Substitutions in a nanobody directed at a Streptomyces vWA domain

An aspartate on a helical face, approached by several binder side chains at once, was the most distinctive residue of the site. The target was a vWA domain-containing protein from an unclassified Streptomyces, possibly represented here by a single domain. All structures and outcomes came from computation, and no binding was measured.

Target sequence: MALSLRKVEESAPALVSLYKKAGESLRRHGIDGQRVAVYLVVDHSGSMKPYYADGSVQALADRVLGLSAQLDDDGRIPVVFFSTDVDAETEIALDDHEGRIERIVAGLGHMGKTSYHLAMDAVIDHYLDSGTDAPALVVFQTDGGPISRPAAERYVCKAARLPLFWQFVGFGDPDSRQFDFLRRLDDLAVPEKRVVDNAGFFHAGRDPRRLPDGELYDRLVSGFPAWLAAARAQGIVRS

Starting nanobody: EVQLVESGGGVVQPGGSLRLSCVASRIRSRINSAAWYRQTPGNQRDWLATINRIGFTAYADSVKGRFTVSRDNAKNTVYLQMNSLRPEDTALYYCRDSRDRYWGQGTLVTVSS

Backbone model:
């Protein structure tokens, strides 16, 4: 169930506009009454440094918190930071969102490459430990391709049997070949390669903060309703 | 927090085999997803293989076909079977659980004639 507008106003008044925009998008997609476990996965590779410095990562985190407040009632989301490894697994919260990304990454060491499959493992482990039967939306942000395309492909295909939808979000040059893997996710044919179409991708551009909130929310959730229907039909989502 | 302890390293001739073990240090800690890495002096740790708790496996190209990761949940242990070892495989080998932020001591593998 969603947090009420009143609770959002009390806990995070700066995020009220995002909460409202998220609600509008969910209503447009017919999932505004759906409980969803929301995850944020953030690329912590060396090339991401400008996006941490200019507030793009914090802005995405705030936007995902606003979305989560419409889909869950605890005002917190699990966040995974990854590079060569999972660099951090923690939470962000409505009532402690300002400057939170900077505080998390200040304690982290070197920034490596992009092991998608290890980040996916962290989310899967967290989801299984939670005991929830709610479907999950995983907002998976990156500025490049996976360190191992075969490992990432295998994970996306095998994870189709799990009640998680993987929404990939690209930062940077939309024409970069770094996004070739993500652009080809639809080539993982149903049913031959995976049981359902469990992943989507869109590019937020070189300055992700310039993408309007409503458009961002529409892109974040656009694939979820069709996936949810298919996952329920297959018995993957039971709630 | 799960802390894993590596063992099974040693000296072996080229073409030989070794089996590394990765065990949770606390009895009540269950291994979630485990990944194997190796490191040579002056270099970053390289990912080699992963096995997650529901049986997904993946391998780096450099070891695919020669190394096999497996797990025995009853023993709370993950293994790395290394076959057809080469001098280039000489390194400190580490395993780490997906929920652990710390590295263990590692186990040294030396492949030399």
């Amino acid at each position: 169930m969603a947090l009420s507008l009143r609770k959002v106003e009390e806990s995070a008044p700066a995020l009220v506009s995002l909460y409202k925009k998220a609600g509008e998008s969910l209503r447009r997609h017919g999932i505004d009454g759906q409980r969803v476990a929301v995850y944020l996965v953030v690329d912590h590779s060396g090339s991401m440094k400008p996006y941490y410095a200019d507030g793009s990562v914090q802005a995405l985190a705030d936007r995902v918190l606003g979305l989560s407040a419409q889909l869950d009632d605890d005002g917190r989301i699990p966040v995974v930071f990854f590079s060569t490894d999972v660099d951090a697994e923690t939470e962000i919260a409505l009532d402690d969102h300002e400057g939170r990304i900077e505080r998390i990454v200040a304690g982290l060491g070197h920034m490596g490459k992009t092991s998608y499959h290890l980040a996916m493992d962290a989310v899967i482990d967290h989801y299984l430990d939670s005991g929830t039967d709610a479907p999950a939306l995983v907002v998976f942000q990156t500025d490049g391709g996976p360190i191992s395309r075969p490992a990432a492909e295998r994970y996306v295909c095998k994870a189709a049997r799990l009640p998680l939808f993987w929404q990939f979000v690209g930062f940077g040059d939309p024409d970069s070949r770094q996004f070739d893997f993500l652009r080809r996710l639809d080539d993982l044919a149903v049913p031959e390669k995976r049981v359902v179409d469990n992943a989507g991708f869109f590019h937020a551009g070189r300055d992700p903060r310039r993408l309007p909130d409503g458009e961002l929310y529409d892109r974040l959730v656009s694939g979820f309703p069709a996936w949810l229907a298919a996952a329920r039909a297959q018995g993957i989502v039971r709630s | 927090e799960v802390q894993l302890v590596e063992s099974g390293g040693g000296v072996v001739q080229p073409g030989g085999s070794l089996r590394l073990s990765c065990v949770a240090s606390r009895i009540r800690s269950r291994i979630n997803s485990a990944a194997w890495y190796r490191q040579t002096p002056g270099n970053q740790r390289d990912w080699l293989a992963t096995i997650n708790r529901i049986g997904f496996t993946a391998y780096a190209d450099s070891v695919k076909g020669r190394f096999t990761v497996s797990r025995d949940n009853a023993k709370n242990t993950v293994y790395l079977q290394m076959n057809s070892l080469r001098p280039e495989d000489t390194a400190l080998y580490y395993c780490r659980d997906s929920r652990d932020r710390y590295w263990g001591q590692g186990t040294l593998v030396t492949v030399s004639s």

Residues were numbered sequentially along each chain, without an antibody numbering scheme. That aspartate, the target's Asp125, lay in an acidic patch with Asp121 and Asp129, near Asp85 on a loop and Glu89 on a strand. Beside it, target residues Tyr155, Lys158, Ala159 and Leu162 offered a largely nonpolar surface to CDR2. Each variant was compared with the working design, the best one up to that point.

With glutamine in place of the binder's Phe56 (CDR2) and serine in place of Arg99 (CDR3), predicted affinity fell sharply. The phenylalanine had rested against target Tyr155, Lys158 and Ala159, and the arginine had formed a salt bridge with Glu89. The variant could not be placed reliably on the target. Either loss could have been responsible, and neither substitution was kept.

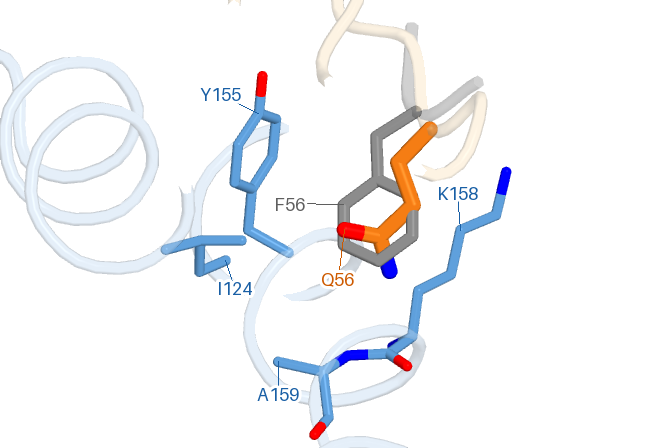
Glutamine in place of Phe56 near target Ile124, Tyr155, Lys158 and Ala159, with the old side chain gray, the new one orange and target residues blue. Here and below, any dashes link polar atoms that lie close in one sampled model; only those that persist from model to model count as bonds in the text.

Lysine in place of Tyr59 (CDR2), together with arginine in place of Ser98 (CDR3), raised predicted affinity. Ser98 had hydrogen-bonded to target Asp125, whereas the arginine bridged both Asp125 and Glu89 and lay against Ala122. Position 59 made no consistent contact before or after. Elsewhere, binder Asn32 gained a hydrogen bond and Arg53 a salt bridge to Asp125, while Arg30 lost its bridge to Asp129. Arg98 was the likelier contributor, although the substitutions were not separated. Both entered the working design.

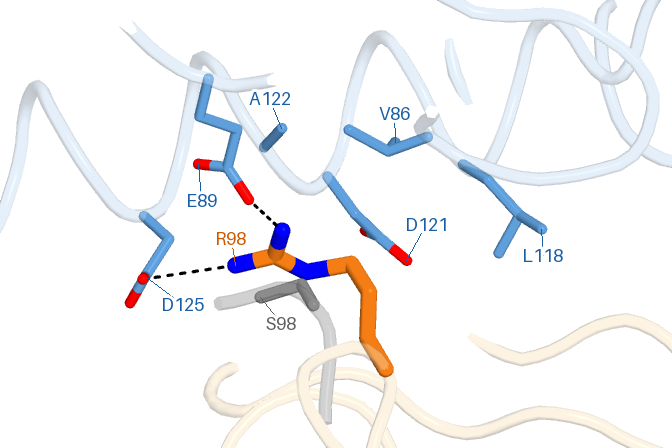
Arginine in place of Ser98, with target Glu89, Asp121, Ala122 and Asp125.

Isoleucine in place of Thr57 (CDR2) left predicted affinity essentially unchanged. The backbone hydrogen bond to target Arg154 survived, as suits a contact that needs no particular side chain, while binder Ala58 lost touch with Ala151. Threonine was retained.

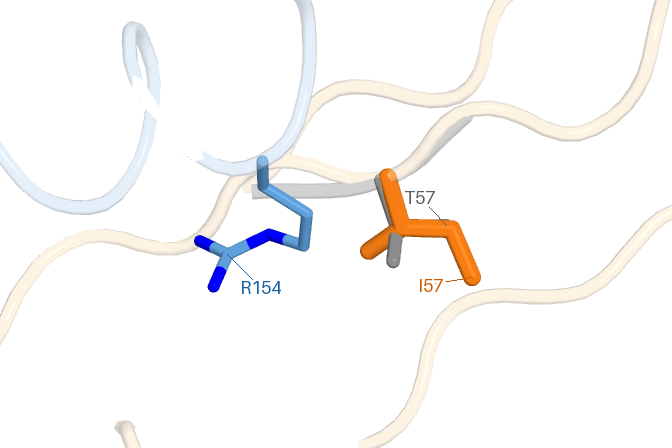
Isoleucine in place of Thr57, beside target Arg154.

Lysine in place of Arg98 caused a steep fall in predicted affinity. No dependable binding arrangement replaced the arginine's bridges to target Glu89 and Asp125. Positive charge alone evidently did not suffice, perhaps because the shorter lysine could not span both carboxylates as a broad guanidinium group could.

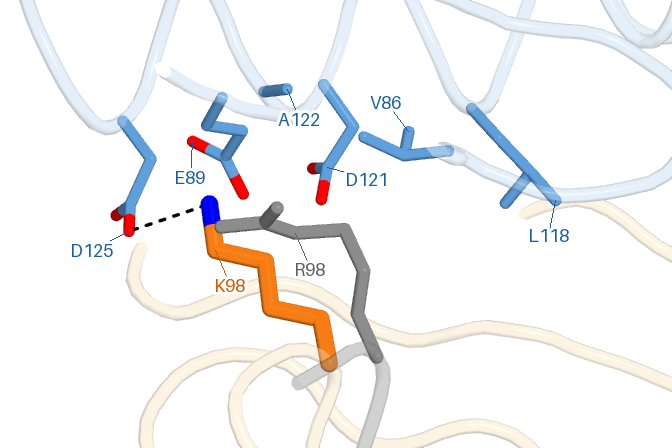
Lysine in place of Arg98, with target Glu89, Ala122 and Asp125.

When leucine stood in place of Asn52 (CDR2), predicted affinity fell far below that of the working design. The asparagine had nestled against target Asp121 and hydrogen-bonded to it. Leucine is similar in size but would leave that carboxylate facing hydrocarbon, which may explain why the modelled complex became uncertain.

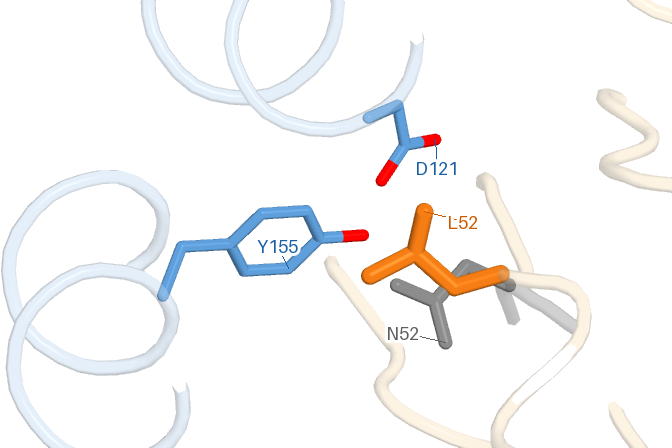
Leucine in place of Asn52, near target Asp121 and Tyr155.

Lysine in place of Phe56 lowered predicted affinity greatly and left the nanobody's position unresolved. In the working design, the ring lay among target Ile124, Tyr155, Lys158, Ala159 and Leu162. A flexible, charged chain would cover this surface poorly and might be repelled by Lys158. Together with the earlier glutamine variant, this suggested a need for nonpolar bulk.

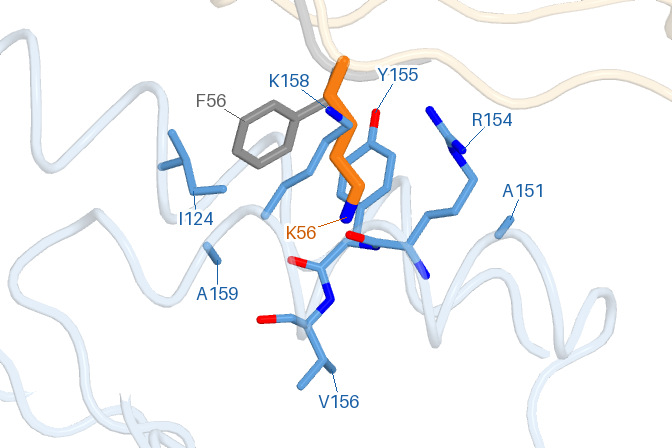
Lysine in place of Phe56, laid onto the earlier design's pose, with target Ile124, Tyr155, Lys158 and Ala159.

With asparagine in place of Arg53 (CDR2), predicted affinity fell heavily, and no credible complex emerged. The arginine had stretched along target Asp125 and Leu128, forming salt bridges with Asp125 and Asp129. A short, neutral amide presumably lacked both the reach and the charge for this role.

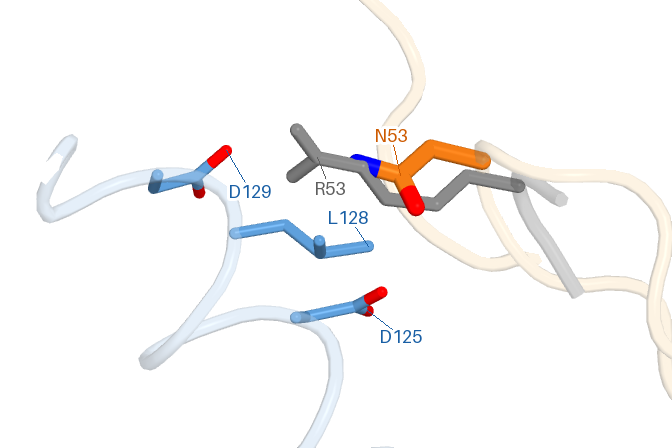
Asparagine in place of Arg53, near target Asp125, Leu128 and Asp129.

Glycine in place of Arg96 (CDR3) brought a large fall in predicted affinity. It removed the side chain that had paired with target Asp85, and the variant found no well-defined seat on the target. Added flexibility at the base of CDR3 may have compounded the loss.

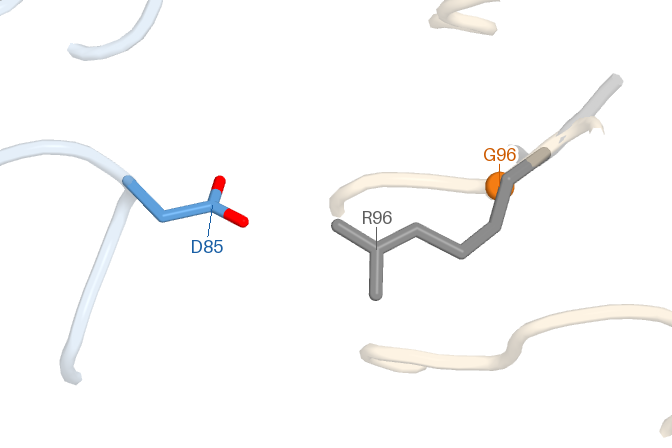
Glycine in place of Arg96, near target Asp85.

For leucine in place of Ser33 (CDR1), predicted affinity was much lower. The serine hydroxyl had hydrogen-bonded to target Asp121. Leucine could not supply that bond and may have crowded the carboxylate, although the predicted complex was too uncertain to show this.

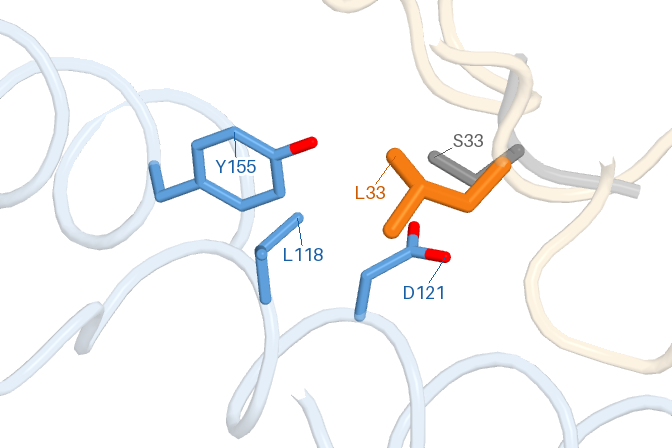
Leucine in place of Ser33, among target Leu118, Asp121 and Tyr155.

Leucine in place of Arg98 lowered predicted affinity, again without a trustworthy model of the complex. A nonpolar chain might suit target Ala122, but it could not pair with Glu89 or Asp125. The contacts did not explain why the fall was smaller than with lysine.

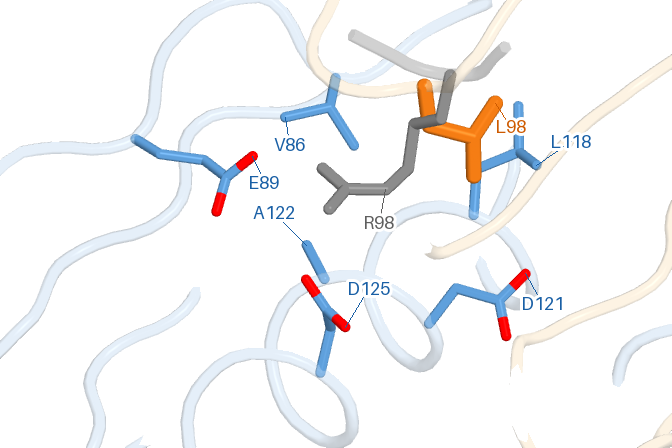
Leucine in place of Arg98, with target Glu89, Leu118, Ala122 and Asp125.

With phenylalanine in place of Arg53, predicted affinity fell a long way, and the binding geometry was uncertain. A ring could in principle lean on target Leu128, but it offered no charge to Asp125 or Asp129. Since both a polar and an aromatic neutral residue fared poorly, the salt bridges probably mattered most here.

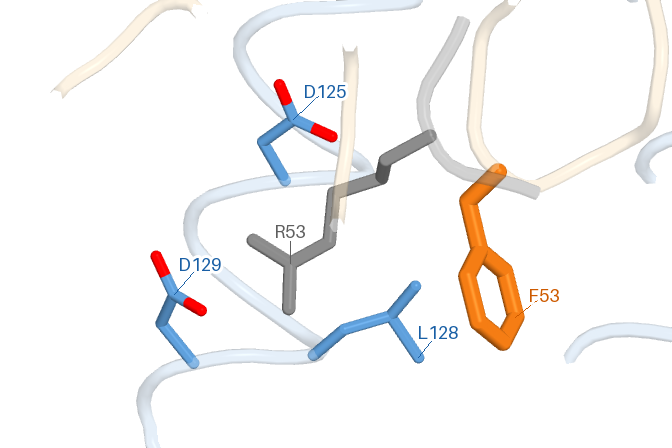
Phenylalanine in place of Arg53, near target Asp125, Leu128 and Asp129.

Threonine in place of Ser33 raised predicted affinity. It preserved the hydrogen bond to target Asp121 and also pressed against that residue, while binder Thr50 came into contact with His117. Set beside the leucine result, this suggested room for an extra methyl group, provided the hydroxyl stayed. Thr33 joined the working design.

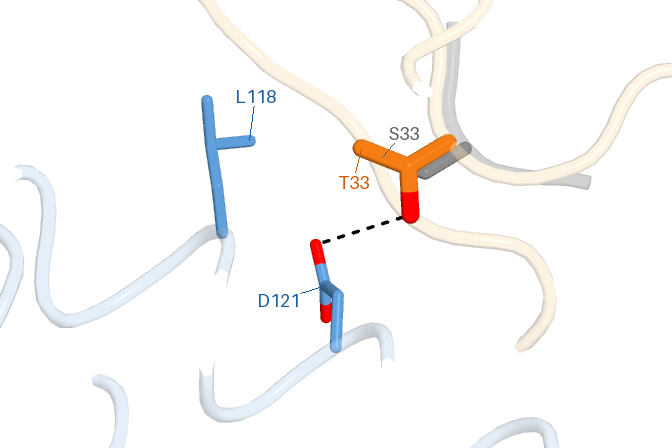
Threonine in place of Ser33, beside target Leu118 and Asp121.

When lysine was put in place of Arg96, predicted affinity fell. Unlike the arginine, it held no lasting contact with target Asp85 or any other target residue. Binder Arg99 gained a salt bridge to Asp129, but Asn32 lost its hydrogen bond and Arg53 its salt bridge to Asp125. Lysine thus seemed too short or mobile to anchor this edge, and Arg96 stayed.

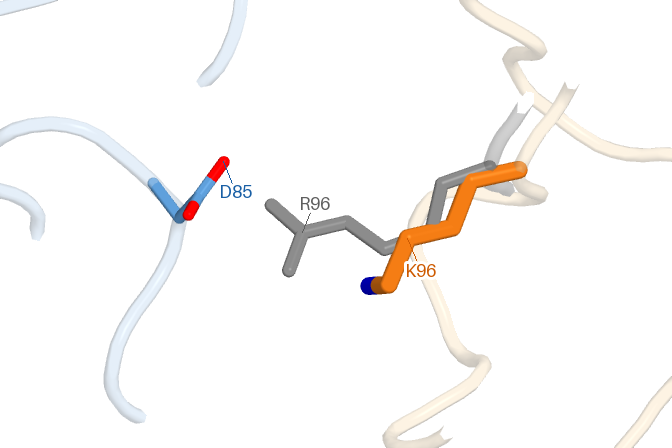
Lysine in place of Arg96, near target Asp85.

Lysine in place of Arg98, now alongside Thr33, again lowered predicted affinity steeply. The arginine had bridged target Glu89 and Asp125 while lying against Ala122 and Asp125, and the lysine variant could not be positioned with confidence. The repeat strengthened the inference that arginine's shape mattered beyond its charge.

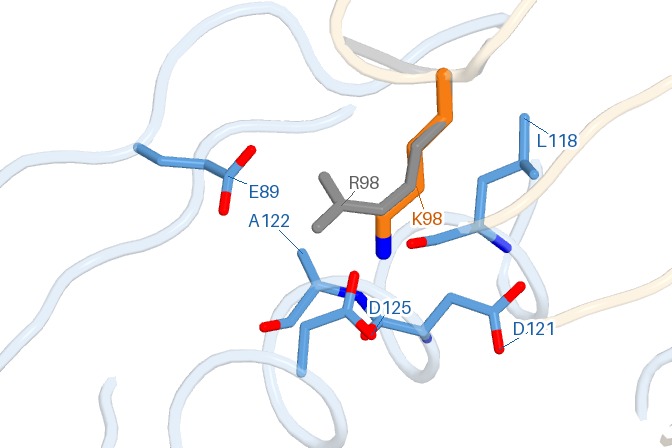
Lysine in place of Arg98, laid onto the earlier design's pose, with target Glu89, Ala122 and Asp125.

With aspartate in place of Thr57, predicted affinity rose. The backbone hydrogen bond to target Arg154 persisted, and the threonine's side-chain hydrogen bond to it gave way to a salt bridge. Binder Arg30 regained Asp129 and Arg98 touched Asp121, while Thr50 lost contact with His117. Because isoleucine had made little difference here, the gain probably came from complementing the target's positive charge. Asp57 was carried forward.

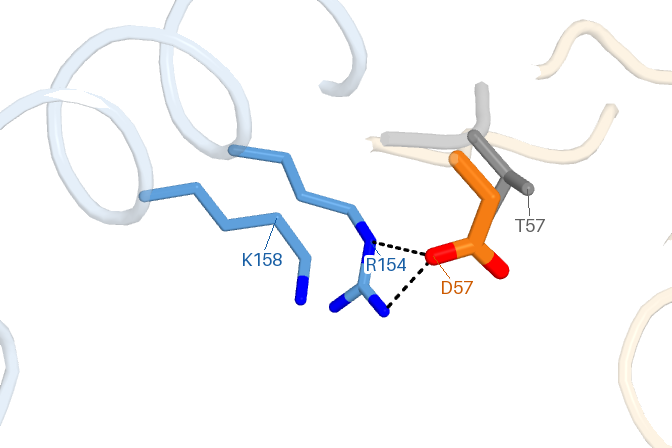
Aspartate in place of Thr57, with target Arg154 and Lys158.

The best design overall carried Thr33, Asp57, Lys59 and Arg98. Its predicted affinity was far above that of the starting nanobody, with moderate confidence in the modelled interface.

Final nanobody: EVQLVESGGGVVQPGGSLRLSCVASRIRSRINTAAWYRQTPGNQRDWLATINRIGFDAKADSVKGRFTVSRDNAKNTVYLQMNSLRPEDTALYYCRDRRDRYWGQGTLVTVSS

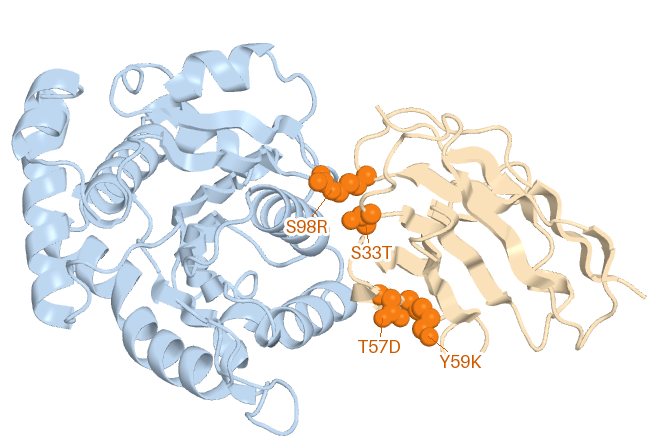
The whole final complex, with the target pale blue, the binder pale orange and side chains that differ from the start as orange spheres.

The predictions favored arginines facing the target's acidic residues: binder position 53 for Asp125 and Asp129, position 96 for Asp85, and position 98 for Glu89 and Asp125. Target Asp121 was best served by compact hydrogen-bond donors, threonine at 33 and asparagine at 52. The surface around Tyr155 suited phenylalanine at 56, and Arg154 suited aspartate at 57. Binder Arg30 and Arg99 also formed salt bridges, but neither they nor Lys59 were tested alone. The predictions argued against lysine as a stand-in for arginine at 96 or 98, neutral replacements for the arginines at 53, 96 and 98, leucine facing Asp121, and a charged or polar side chain at 56.